# Mutating a nanobody against a Kp4 domain protein

The target is a killer toxin Kp4 domain-containing protein from Hypocreales.

Target sequence: MKYSVILSFGSLAATTSALGINCRGSFACGGGSGNLINLKSIVDNIQPRDRFYPAQQQIACTGDTCAFFQNGASGTAEQVSADLQALLDHGCKKCGSVPTQPGNNVADGQLTVNYVSHPNCQGAC

Starting nanobody, numbered sequentially along the chain: QVQLVESGGGLVQAGDSLRLACAASGITDSIEVMGWFRQAPGKEREYIARIDVEKGKTYYADSVKGRYTISRDNAKNTAYLQMNSLKPEDTANYYCAADVTKAVTNGDWDDAYWGQGTQVTVSS

Predicted structure:
Amino acid sequence: MKYSVILSFGSLAATTSALGINCRGSFACGGGSGNLINLKSIVDNIQPRDRFYPAQQQIACTGDTCAFFQNGASGTAEQVSADLQALLDHGCKKCGSVPTQPGNNVADGQLTVNYVSHPNCQGAC
Amino acid sequence: QVQLVESGGGLVQAGDSLRLACAASGITDSIEVMGWFRQAPGKEREYIARIDVEKGKTYYADSVKGRYTISRDNAKNTAYLQMNSLKPEDTANYYCAADVTKAVTNGDWDDAYWGQGTQVTVSS
């Protein structure tokens, strides 16, 4: 899919402003399920540590909250552990996203924790 | 692509019950959760309840737990909030929200649909 980038500045629209690491997600993230600490514990125990996850594959779930890569990102269980720690260090408790590429821009790839209606598993997927 | 219309608000006395409805229309088969928020004058919007559309799982904020019940009629695409034992502190604009299937491919994470709200006033 092509993006047409038209650079005409007239400027008050920061329309493609980069969203960096964040604690956003569905309002369903609030309410008792979806604990980032619990997800990190699950992912820390995935073996082998180089197990690979493509984009859109659910990696781990607790309740109806799952971790998965978006925006073309992929990576190993070890990378997911590091990304979940980054969310915790950022102060997120339930849901959020962390960029997987330099530049702090989730549009370039992200590890996401969010509510899903159809978790594939409980624990490691 | 989803529209939400709340109804059922009004003026009631402390201790009364009231039932709010939130009717969804548009592309409603994409709705995964429906929820209720409220906003009292001068306060931040408070998340108070939700229901998962397929599984029927619910959540309640501590401020309303035991007094409020959320339910859904899937055939009518309508969520209800039964509010019992109302207190003056429950006075607020009540907003319905729906969250649709977050396309795990698209990175859209804050894009809930909102109704216009219905006022509930509880007099002492």

All structures and outcomes here are computed predictions of the interface, not measurements.

## K55R + A97V

How does K55R + A97V affect recognition of the target? Predicted recognition improves over the starting design.

In CDR2, Arg55 keeps lysine's salt bridge to target Asp64 and hydrogen bond to the Ser117 backbone. Its broader tip also bonds to target Tyr115 and packs against Ser117. In CDR3, Val97 offers target Phe27 more nonpolar surface than alanine. Either could help, and both carry forward.

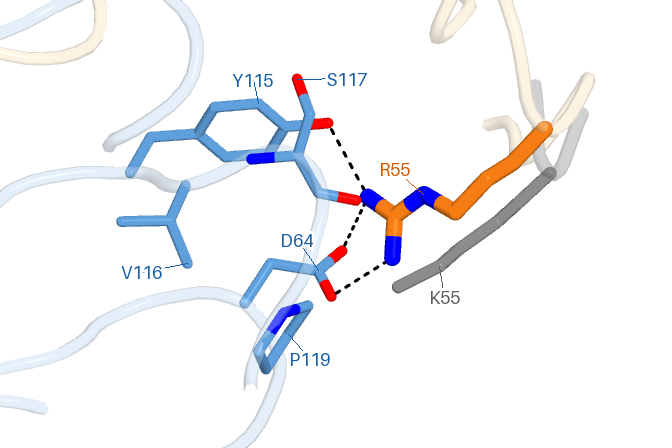
K55R beside target Asp64, Tyr115 and Ser117, with the old side chain gray, the new one orange and target residues blue. These views use one predicted model apiece and draw its polar contacts as dashes; some don't hold up in repeat predictions, and the text doesn't count them.

## E32Q + D52E + Y59R

True or false: E32Q + D52E + Y59R binds about as well as the best design so far? False; it is predicted to bind worse.

Gln32 in CDR1 loses the hydrogen bond to target Ser117, and Arg59 in CDR2 loses tyrosine's packing on target Gly31. Glu52 still bonds to target Tyr115 but sits near Asp64, where like charges may repel. The pose shifts, and the mutations are dropped.

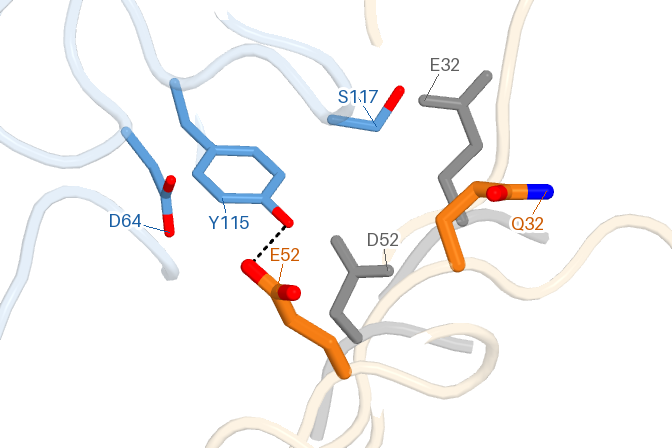
D52E and E32Q with target Asp64, Tyr115 and Ser117.

## V97W + A103Q

Does V97W + A103Q give the target a stronger partner? No, the prediction is a far weaker one.

No reliable pose emerges, so the new contacts are unknown. Binder Ala103 had no stable contact, while Val97 rested against target Phe27, where tryptophan may be too bulky. Neither mutation is kept.

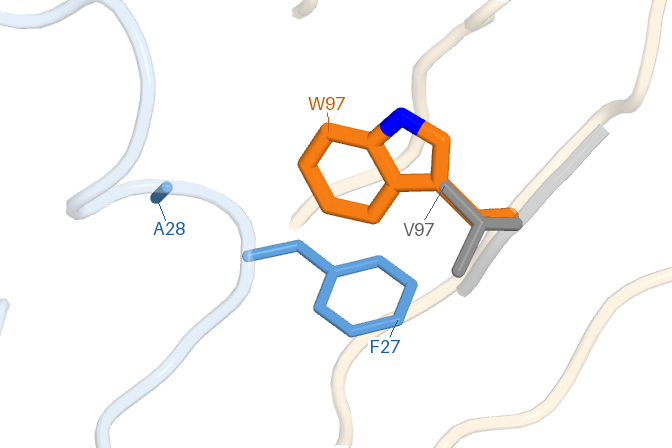
V97W near target Phe27 and Ala28.

## E32D + G107A + W109E

Is E32D + G107A + W109E a gain, a loss or a wash? A predicted wash.

The shorter Asp32 only grazes target Ser117. In CDR3, Ala107 gains a backbone hydrogen bond with target Gly25, while Glu109 trades tryptophan's packing on target Arg24 and Gly25 for Phe27. These changes may cancel, and the best design so far stands.

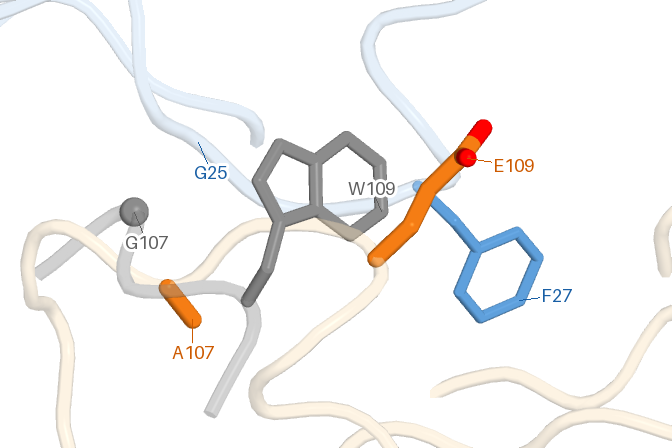
W109E and G107A with target Gly25 and Phe27.

## V97W + A98P + D108E

Any binding benefit from V97W + A98P + D108E? None; it is a large predicted liability.

Trp97 still meets target Phe27, Pro98 only brushes it, and binder position 108 remains without a stable contact. The pose shifts, and binder Asp99 loses its bond to the Phe27 backbone. Crowding by tryptophan is again plausible, though proline could also distort CDR3. The variant is discarded.

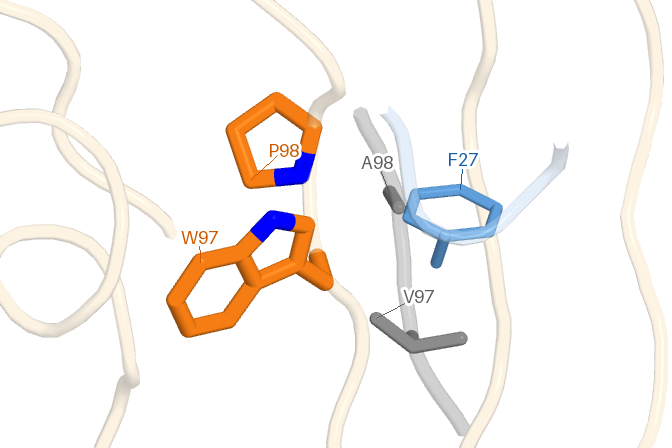
V97W and A98P beside target Phe27.

## V104W + W109Y

What does V104W + W109Y do to recognition? In the prediction, it looks essentially the same.

Trp104 in CDR3 reaches target Gln56, where valine had no lasting contact. The smaller Tyr109 stays against target Gly25 but lets go of Arg24. Packing seems to be relocated rather than improved, and neither mutation is adopted.

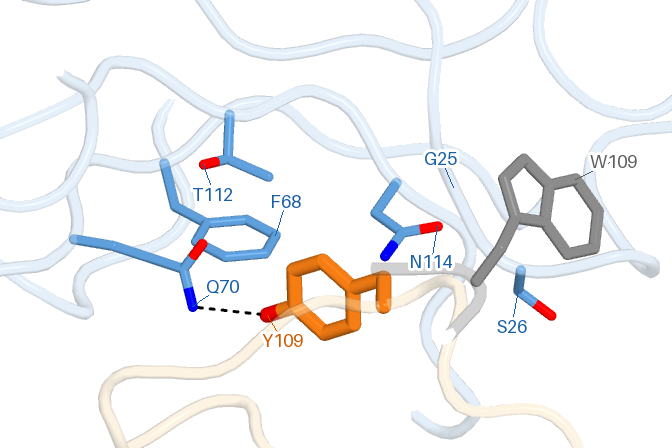
W109Y with target Gly25, Ser26 and Phe68.

## R50M + Y59L + D108W

R50M + Y59L + D108W binds about as well as the best design so far: true or false? False; modelled binding is worse.

Met50 in CDR2 keeps the packing on target Phe27 and Ala28 but cannot make arginine's hydrogen bonds to the Ala28 and Gly30 backbone. Leu59 still touches target Gly31, and Trp108 gains target Leu19 and Arg24. The pose shifts, and framework Tyr47 leaves target Phe27. No single cause is isolated, and all are dropped.

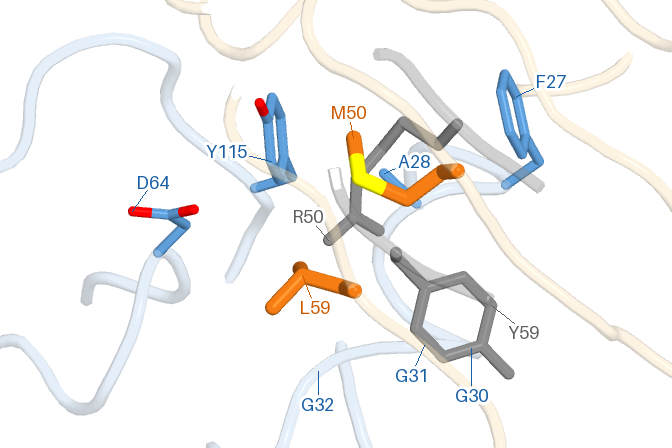
R50M and Y59L with target Phe27, Ala28, Gly30 and Gly31.

## R55H + Y59R + V97D

Is R55H + Y59R + V97D a stronger partner for the target? No, it is computed to be far weaker.

There is no trustworthy pose to inspect. Histidine, shorter and mostly neutral, would struggle to replace Arg55's salt bridge with target Asp64. Asp97 would put charge against target Phe27, and Arg59 removes the ring that lay on target Gly31. None carries forward.

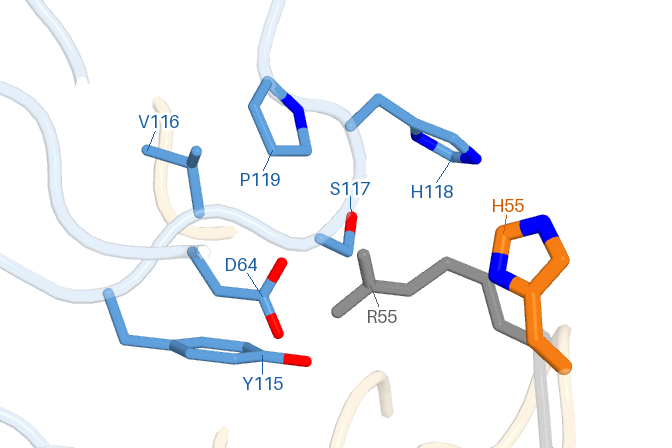
R55H near target Asp64, Tyr115 and Ser117.

## D52N + A103N + W109E

Gain, loss or wash for D52N + A103N + W109E? A predicted gain.

Asn52 keeps the hydrogen bond to target Tyr115 and adds one to the Ser117 backbone, while removing a negative charge near Asp64. Glu109 swaps packing for a salt bridge with target Arg24, and Asn103 just brushes target Asn114. Binder Arg55 gives up its bond to Tyr115. W109E was also part of a wash, so its value may depend on its companions. All three carry forward.

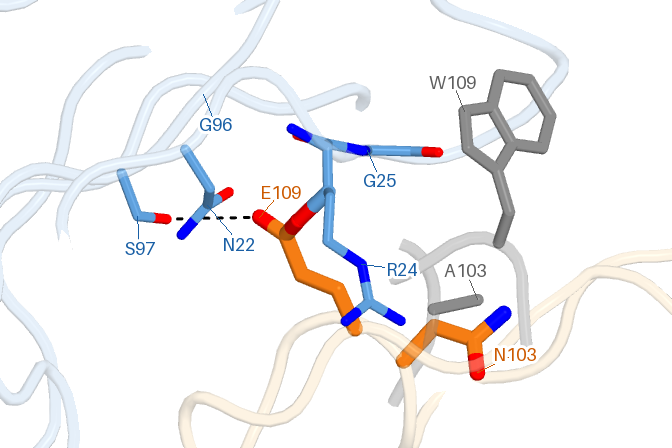
W109E and A103N with target Asn22, Arg24 and Gly25.

## D99I + V104Q

Does binding benefit from D99I + V104Q? No, it is expected to suffer badly.

Ile99 in CDR3 stays against target Phe27 but cannot make aspartate's hydrogen bond to Ser26. Gln104 exchanges packing on target Asn114 for bonds to Ser117, and binder Val33 loses target Ala28. Leaving Ser26 without this polar partner may be the main cost. Both are rejected.

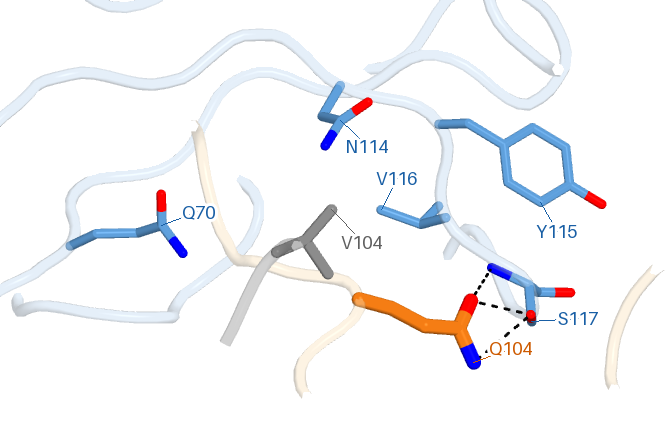
V104Q with target Asn114, Tyr115 and Ser117.

## E32D + R50D + V104G

How does recognition respond to E32D + R50D + V104G? It is predicted to improve.

The direct contacts do not explain this. Asp32 packs on target Ser117 rather than bonding to it, Asp50 touches target Ala28 without arginine's backbone bonds, and Gly104 leaves target Asn114. Elsewhere, binder Tyr59 gains packing and a backbone bond at target Asp64 as Lys57 loses its salt bridge there, and binder Thr105 reaches target Phe68. Smaller side chains may let the loops settle better. All three are kept.

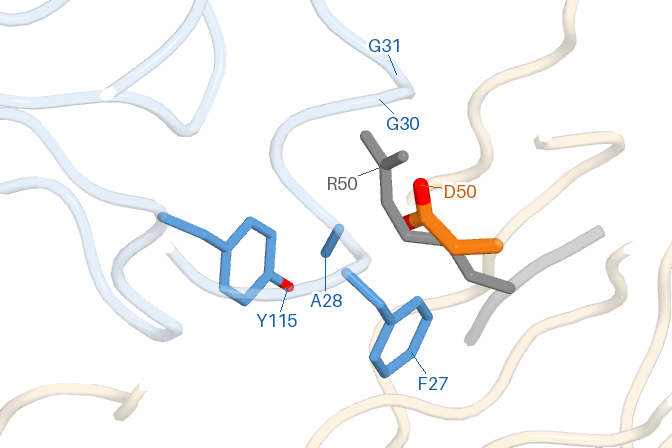
R50D with target Phe27, Ala28, Gly30 and Gly31.

## D50Y + D108E

True or false: D50Y + D108E about matches the best design so far? False; predicted binding is far worse.

Tyr50 adds packing on target Gly31 and Tyr115 and a bond to Asp64, but binder Tyr59 loses its bond to that residue's backbone. Asp108, which by now forms a salt bridge with target Arg24, gives way to a glutamate that only packs on target Leu19. Bulk at 50 and the lost charge pair are both plausible costs. The variant is dropped.

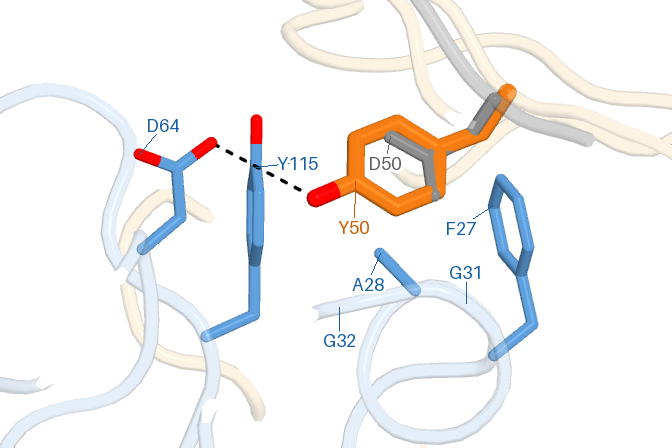
D50Y with target Ala28, Gly31, Asp64 and Tyr115.

## D50R + V97A

Would D50R + V97A make a stronger partner? No, a much weaker one in the model.

Both restore starting residues. Arg50 regains its bonds to the backbone of target Ala28 and Gly30, and Ala97 still touches target Phe27. Binder Lys57 recovers its salt bridge with target Asp64, but Tyr59 loses its hold there. This suggests that the Tyr59 arrangement, valine's fuller packing, or both outweigh the restored bonds. Asp50 and Val97 stay.

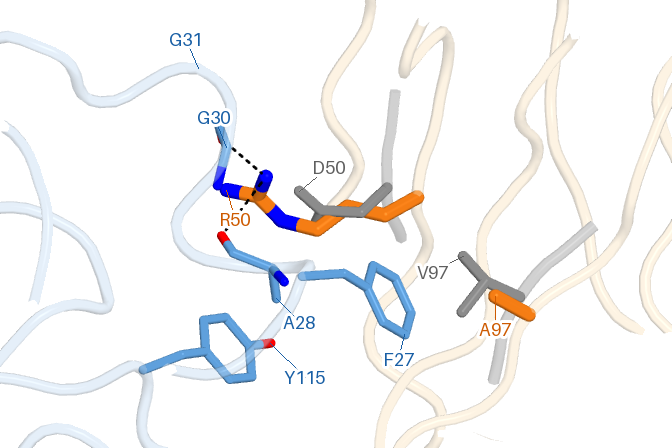
D50R and V97A with target Phe27, Ala28 and Gly30.

## D99Q + V100D

Is D99Q + V100D a gain, a loss or a wash? A computed gain.

Gln99 preserves the hydrogen bond to target Ser26 and packs on it as well as Phe27. Position 100 has no stable contact before or after. Binder Thr101 now meets target Tyr115, and binder Asp32 and Asn103 bond to target Ser117, although Asn106 and Gly107 lose contacts. A resettled CDR3 may explain the result. Both mutations carry forward.

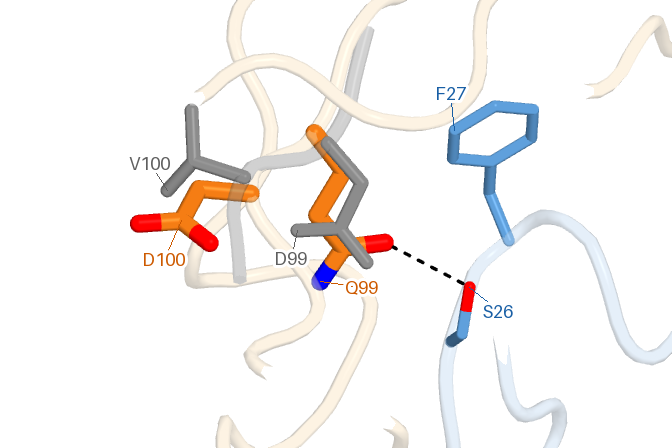
D99Q and V100D with target Ser26 and Phe27.

## V33H + N103R

Any benefit from V33H + N103R? None; predicted binding falls sharply.

His33 in CDR1 gains a bond to target Ser26 and keeps Phe27 and Tyr115, but loses valine's packing on Ala28. Arg103 has no stable contact, forfeiting asparagine's bonds to the backbone of target Ser117 and His118. Binder Asp32 and Tyr59 lose bonds too. Either larger side chain could be responsible, and neither is kept.

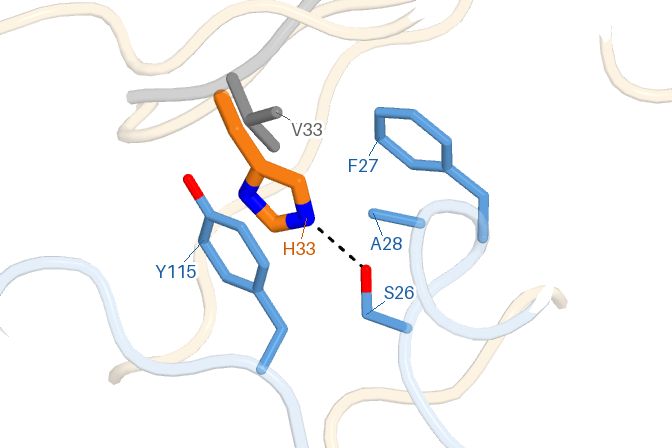
V33H with target Ser26, Phe27, Ala28 and Tyr115.

## What this target wants from a binder

The best design overall is the D99Q + V100D variant, with a confidently modelled interface and far better predicted binding than the start. It carries E32D + R50D + D52N + K55R + A97V + D99Q + V100D + A103N + V104G + W109E.

Final sequence: QVQLVESGGGLVQAGDSLRLACAASGITDSIDVMGWFRQAPGKEREYIADINVERGKTYYADSVKGRYTISRDNAKNTAYLQMNSLKPEDTANYYCVAQDTKNGTNGDEDDAYWGQGTQVTVSS

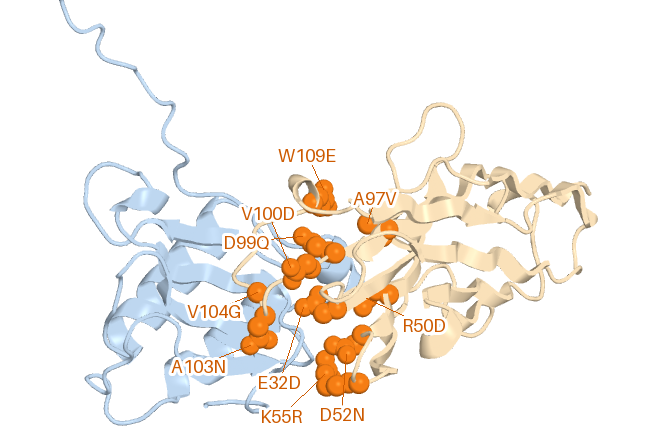
The final complex, target pale blue and binder pale orange, with side chains that differ from the start as orange spheres.

Because the mutations came in groups, individual preferences are inferences. The predictions favor surrounding target Phe27 with compact nonpolar side chains at binder positions 33 and 97, alongside framework Phe37. They favor a hydrogen-bonding residue at 99 for target Ser26, and a short one at 50 beside target Ala28.

Target Asp64 suits a positive Arg55 and an aromatic, hydrogen-bonding Tyr59. The target's Asn114 to His118 stretch takes polar bonds from binder Asp32, Asn52, Glu54, Asn103 and the CDR3 backbone. Target Arg24 pairs with acidic residues, binder Asp108 and Asp110 in the final model.

The predictions argue against tryptophan or charge at binder position 97, bulk at 33 or 50, isoleucine at 99, glutamate at 52, arginine at 103, and replacing Tyr59 or Asp108. A new contact seems to help only when the surrounding fit is preserved.